The starting design was a nanobody modelled against a cupin type-2 domain-containing protein from Dikarya. It lay across the target's loops and neighbouring strands, using its framework as well as its three CDR loops. Residues are numbered sequentially along each chain.

Target: MPATSIPSILQSFTTLWSPRLVATVNDTDIKVAKLDGPFIFHAHPDSDELFYVLSGELTLEIEGADSVEMTAGDVYVVKRGVSHRPVARRAEVLMVERIGTVNTGDQPVSERTRVPEDVRGADT

Starting nanobody: EVQLVESGGGLVQAGGSLRLSCAASGSGFSVLQMGWYRQAPGKQRVVVASILDSGSTHYSNSVKGRFTISRDNAKNTVYLQMNSLKPEDTAVYYCWLLTTEFREYWGQGTQVTVSS

Here is the predicted structure of the unmutated complex.
Amino acid sequence: MPATSIPSILQSFTTLWSPRLVATVNDTDIKVAKLDGPFIFHAHPDSDELFYVLSGELTLEIEGADSVEMTAGDVYVVKRGVSHRPVARRAEVLMVERIGTVNTGDQPVSERTRVPEDVRGADT
Amino acid sequence: EVQLVESGGGLVQAGGSLRLSCAASGSGFSVLQMGWYRQAPGKQRVVVASILDSGSTHYSNSVKGRFTISRDNAKNTVYLQMNSLKPEDTAVYYCWLLTTEFREYWGQGTQVTVSS
Repeated sequence: MPATSIPSILQSFTTLWSPRLVATVNDTDIKVAKLDGPFIFHAHPDSDELFYVLSGELTLEIEGADSVEMTAGDVYVVKRGVSHRPVARRAEVLMVERIGTVNTGDQPVSERTRVPEDVRGADT
Repeated sequence: EVQLVESGGGLVQAGGSLRLSCAASGSGFSVLQMGWYRQAPGKQRVVVASILDSGSTHYSNSVKGRFTISRDNAKNTVYLQMNSLKPEDTAVYYCWLLTTEFREYWGQGTQVTVSS
């Protein structure tokens, strides 16, 4: 089976804040997304969330802590229950989070809530 | 466009209280989230409290139990009731608003000074 090309997946869409599910390992999803501008404060009460910056710039505003500034190659884990707000400057990110996690977390479902589009095996 | 106007800052002795207000004016916007940030001299601006249009609230650990955020949706106004103030609460407090189109707006800031 061929490897999944994350660069190819990222080139296949332009929608912001709309994660693509690229792999699942055990009970954990690997997702990629294009981010630009500010997002909502939200938390994932039952799961940690990893951000890995592939390109661009990402600031994570963290409740109760200093903001985390990230550029390409940086990784940061937001622990479960911690409210955070991503603010991006043309960022492409890889995210690792528990199966079933949605981008707005503990906030009410809104027009910005996204179930990740499953693109496993579609990048060829 | 949206304009945010803060009021209610000032000088207060430790143990005292202040209530900040921030009124959003303008047309053609819907509020998703509002909040208060503060910036002490030489520090990063950090979130103190936030409130969704649903009324759901979040607080930084340093203010939990002392500060209460609330909003009046009819007036597009957010409030911060600050009780049991400490010198460490001295900062410029900024109103913040995020629209449903994910556009953010900031107030000019209001100074809060807590003397010992």

The binder's Y37, V47 and W96 gathered around the target's F41, while its L32, L52 and L98 leaned on the target's I40. Binder residues Y37 and E104 made polar contacts with the target's R85. All structures and effects described here were computed, not measured. Each variant was built on the best design so far, called the parent, and compared with it.

By the model's reckoning, S50->F with E104->A made a far weaker binder than the parent, and no reliable pose emerged. In CDR2, S50 had only grazed the target's F41. In CDR3, E104 had rested on the target's P38 and formed a salt bridge with its R85. Alanine cannot pair with a charge and phenylalanine needs much more room than serine, so either swap could have been responsible.

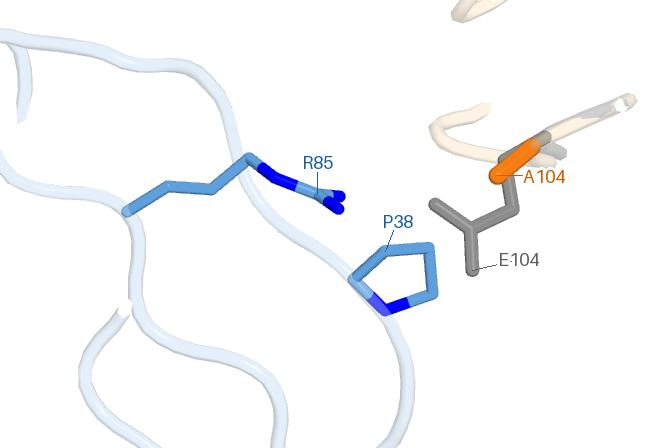
E104->A laid onto the parent's pose near target P38 and R85, with the old side chain gray, the new one orange and target residues blue. Throughout, dashed lines are the polar contacts of just the one model drawn; the discussion ignores those that don't recur across predictions.

For L98->Y in CDR3, the prediction was that binding went down. The leucine had made nonpolar contact with the target's P38 and I40. The variant could not be placed with confidence, which may mean that this parent did not readily accommodate the longer aromatic side chain.

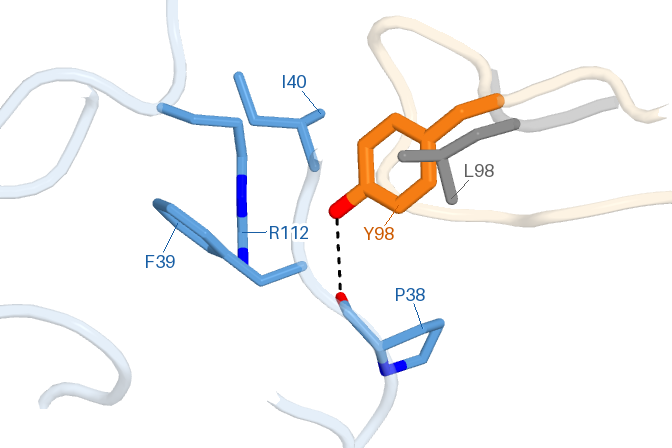
L98->Y beside target P38, F39, I40 and R112.

The computed outcome of Q33->F in CDR1 was a large loss of engagement. The glutamine had hydrogen-bonded to the backbone of the target's F41, something a phenyl ring cannot do. The pose became uncertain, plausibly because that polar anchor was gone.

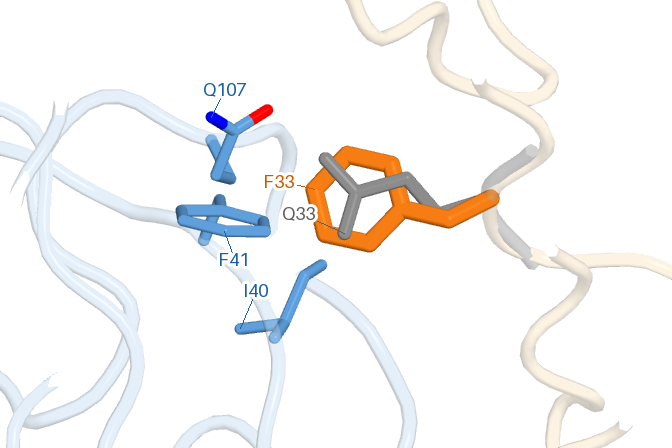
Q33->F laid onto the parent's pose near target I40, F41 and Q107.

L52->P with F102->W counted as a winner for predicted binding and became the parent. In CDR2, leucine had touched the target's I40 and Q107, and proline kept only Q107. In CDR3, tryptophan retained phenylalanine's contacts with the target's F39 and R112, reached I40 and E111, and hydrogen-bonded to E111. The binder's Q33 also gained contact with the target's I40 and a hydrogen bond to Q107, and its V46 met the target's A65. A stiffer CDR2 or a larger ring could each have helped.

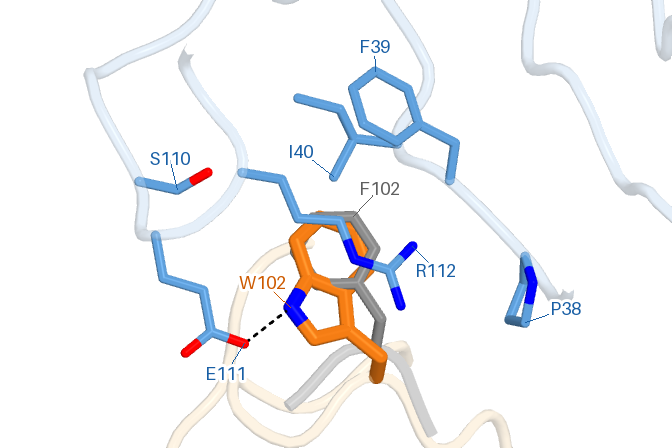
F102->W among target P38, F39, I40, S110, E111 and R112.

The variant carrying L32->I and S50->G was expected to bind much more weakly, and its placement was unresolved. In the parent, L32 of CDR1 lay against the target's I40, while S50 now touched the target's F41 and hydrogen-bonded to E63. Glycine removes that side chain and isoleucine branches closer to the backbone than leucine, but their effects could not be separated.

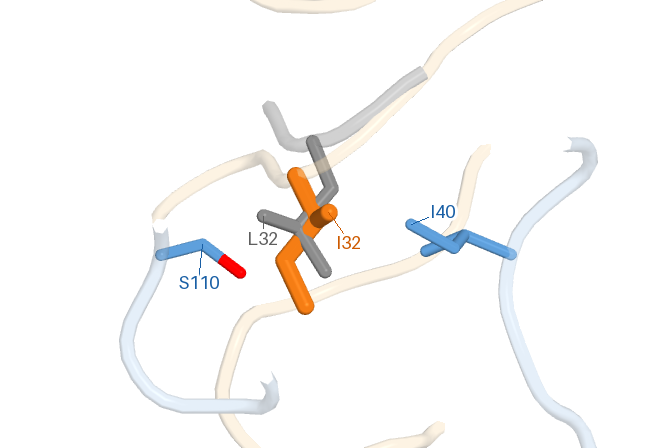
L32->I near target I40 and S110.

The model judged Y59->R in CDR2 a stronger binder, and it was carried forward. The tyrosine's backbone had hydrogen-bonded to the target's E63, whereas the arginine made no lasting contact. The binder's S56 also lost a backbone hydrogen bond to the target's Q107, and its H58 let go of the target's H42 and S83. The contacts did not explain the gain.

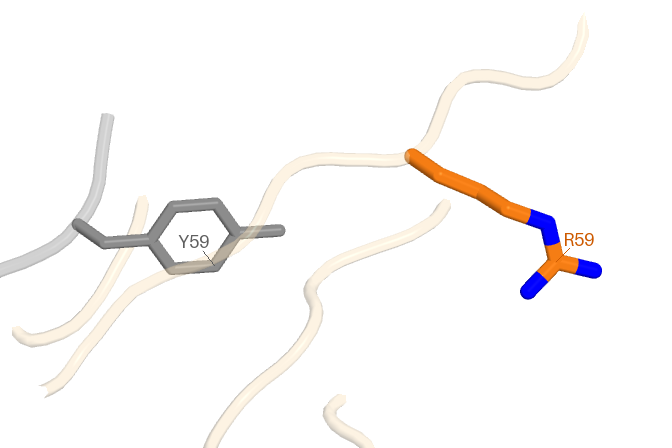
Y59->R, with the old binder laid onto the new pose and no target residue close enough to be drawn.

The call for Q33->L with P52->Y was that predicted binding fell sharply, leaving no dependable pose. Q33 had nestled against the target's I40 and F41, with hydrogen bonds to the F41 backbone and Q107. Leucine could supply neither bond. P52 had sat against the target's Q107 and P108, where tyrosine may have been too bulky.

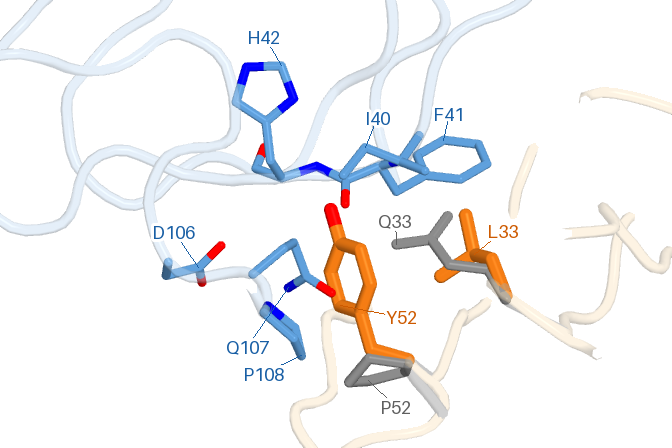
Q33->L and P52->Y laid onto the parent's pose near target I40, F41, H42, D106, Q107 and P108.

For W102->F with E104->D, the modelled outcome was essentially no change, and the parent stayed. Phenylalanine lost the hydrogen bond to the target's E111 but touched F39, I40, E111 and R112. Aspartate, though shorter than glutamate, kept both the contact with the target's P38 and the salt bridge to R85. Each swap preserved the basic chemistry of its position, which probably explained the tolerance.

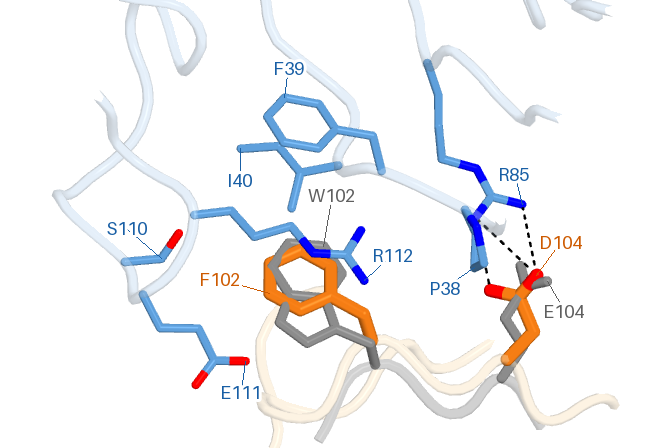
W102->F and E104->D among target P38, F39, I40, R85, S110, E111 and R112.

S50->R with W96->E ranked as a heavy loser for predicted binding, with no convincing placement. Both original residues had touched the target's F41, and W96, at the base of CDR3, also lay against the target's R85. The pair put two charges beside an aromatic ring and removed a broad packing surface, a likely mismatch, though neither swap was tested alone.

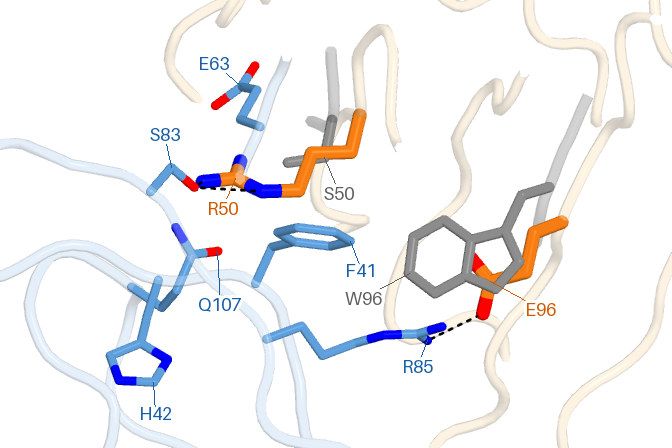
S50->R and W96->E near target F41, H42, E63, S83, R85 and Q107.

With W102->F alone, the variant was expected to bind about as tightly as the parent, which was retained. The smaller ring still met the target's F39, I40 and R112, and the binder's V47 picked up the target's I62. The hydrogen bond to the target's E111 disappeared at no evident cost, suggesting that aromatic packing was enough here.

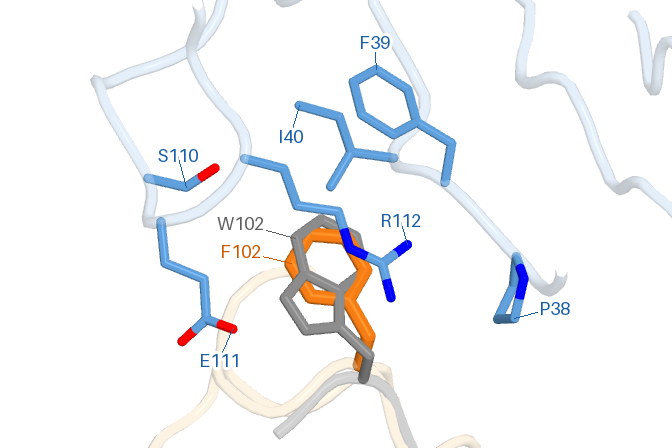
W102->F beside target P38, F39, I40, S110, E111 and R112.

In the model's estimate, P52->Y with E104->Y gave a much weaker binder, whose position remained in doubt. One tyrosine replaced the compact proline beside the target's Q107 and P108, and the other replaced the acid paired with the target's R85. Crowding, loss of the charge pair or both could account for the result.

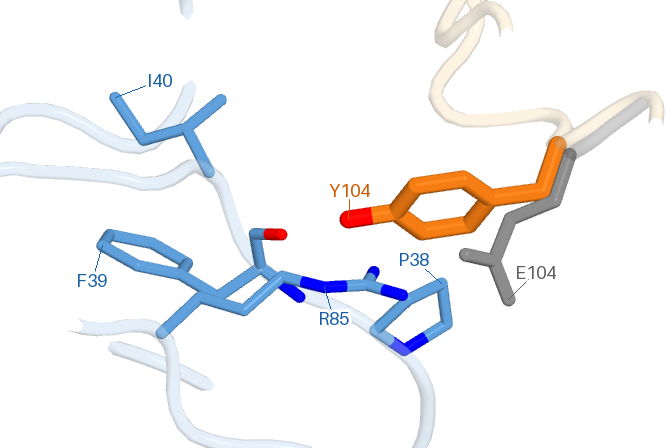
E104->Y laid onto the parent's pose near target P38, F39, I40 and R85.

For S50->G with E104->T, the forecast was a steep drop in binding. No trustworthy pose was found. Glycine removed the small side chain that had touched the target's F41. Threonine can form hydrogen bonds, but it is short and neutral and could not reproduce the salt bridge to the target's R85.

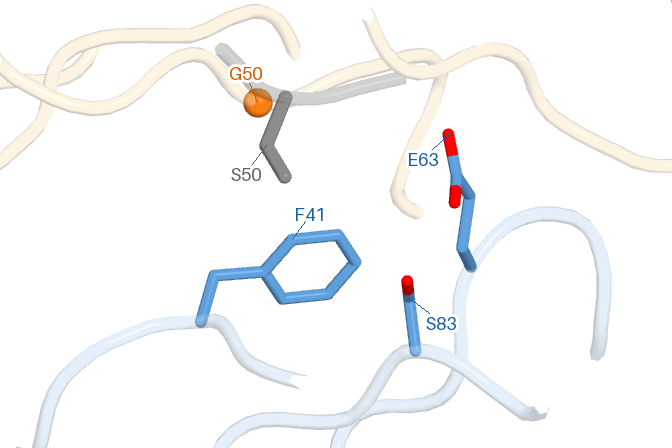
S50->G near target F41, E63 and S83.

The predicted result of Q33->Y with E104->T was a large loss, without a settled pose. The pair removed the amide bonded to the target's F41 backbone and Q107, along with the acid facing R85. Tyrosine does carry a polar group, but at the end of a rigid ring it was unlikely to reach the same partners as glutamine.

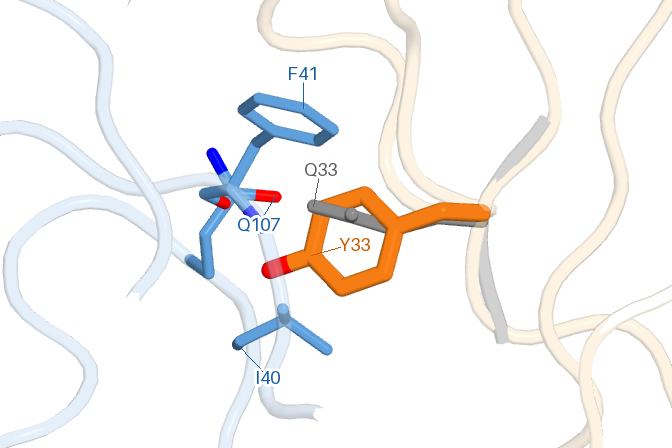
Q33->Y laid onto the parent's pose near target I40, F41 and Q107.

S50->V with E104->P came out a loser for computed binding by a wide margin and could not be positioned reliably. Valine put a branched, nonpolar group where serine had met the target's F41. Proline removed the charge opposite the target's R85 and may also have distorted the CDR3 backbone.

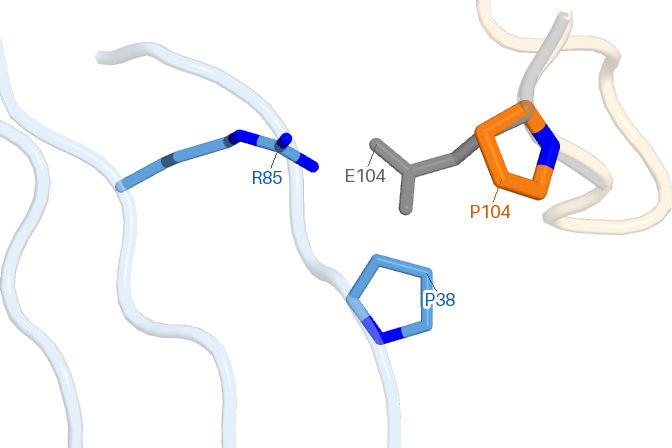
E104->P laid onto the parent's pose near target P38 and R85.

The variant with L32->P and P52->S was expected to bind far more weakly. P32 no longer held the target's I40, and S52 only brushed the target's Q107 and P108. The binder's V47 also lost a backbone-to-backbone hydrogen bond with the target's G64. Its H58 regained the target's H42 and S83, but this apparently did not offset the looser fit elsewhere.

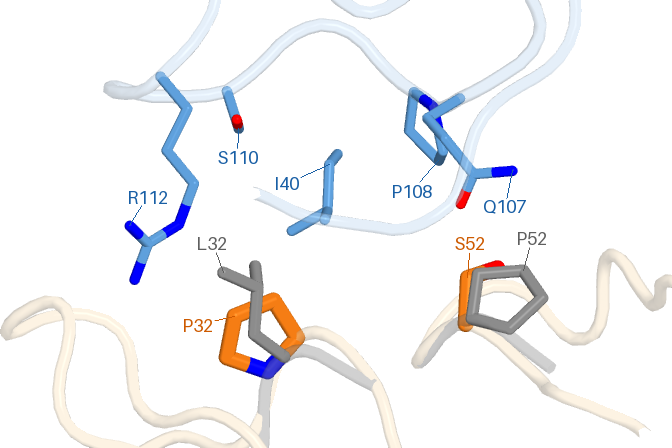
L32->P and P52->S near target I40, Q107, P108, S110 and R112.

By the model's reckoning, L98->Y with W102->F made a stronger binder, and it became the parent. Where leucine had touched only the target's I40, tyrosine spread across P38, F39 and I40 and hydrogen-bonded to the P38 backbone and R112. F102 gave up the target's F39 and I40 and the hydrogen bond to E111, but lay against E111 and R112. The binder's T100 gained the target's E111, while its L32 left the target's I40. Since W102->F alone had been neutral, the gain pointed to Y98. That same swap had hurt the starting design, which also had F102, so its benefit seemingly depended on P52, R59 or both.

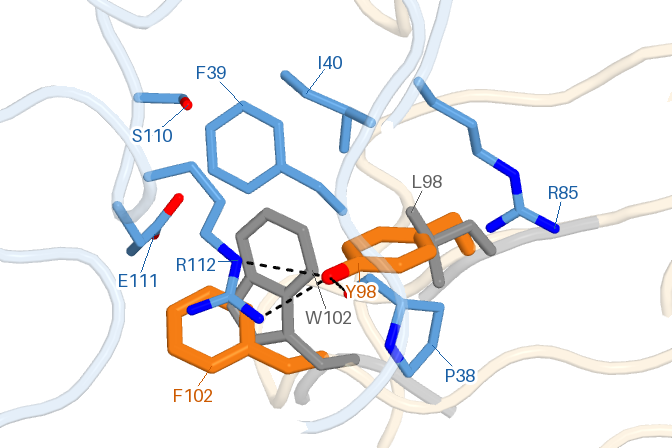
L98->Y and W102->F among target P38, F39, I40, R85, S110, E111 and R112.

This variant was the best overall, with a confidently modelled interface and far better predicted binding than the start. It retained L52->P, Y59->R and L98->Y, and position 102 had returned to phenylalanine.

Final nanobody: EVQLVESGGGLVQAGGSLRLSCAASGSGFSVLQMGWYRQAPGKQRVVVASIPDSGSTHRSNSVKGRFTISRDNAKNTVYLQMNSLKPEDTAVYYCWLYTTEFREYWGQGTQVTVSS

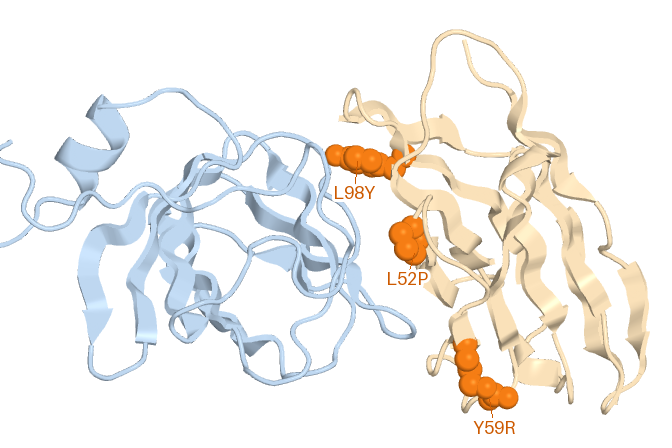
The final complex, with the target pale blue, the binder pale orange and side chains that differ from the start as orange spheres.

The predictions favored a binder that covered the target's P38 to F41 loop with nonpolar surface and met nearby polar groups precisely. On the binder, that meant glutamine at 33 for the target's F41 backbone and Q107, W96 against the target's F41 and R85, and an acid at 104, glutamate or aspartate, for R85. Either phenylalanine or tryptophan served at 102. Tyrosine at 98 added packing and hydrogen bonds in the presence of P52 and R59, although R59 itself had no steady partner. The binder's Y37, Q44, V46 and V47 supplied framework contacts that were never varied.

The predictions disfavored an aromatic ring at binder position 33. They also went against every variant that removed the acid at 104, replaced L32, S50 or W96, or changed P52 to tyrosine or serine, though those swaps came in pairs and their individual costs remained uncertain.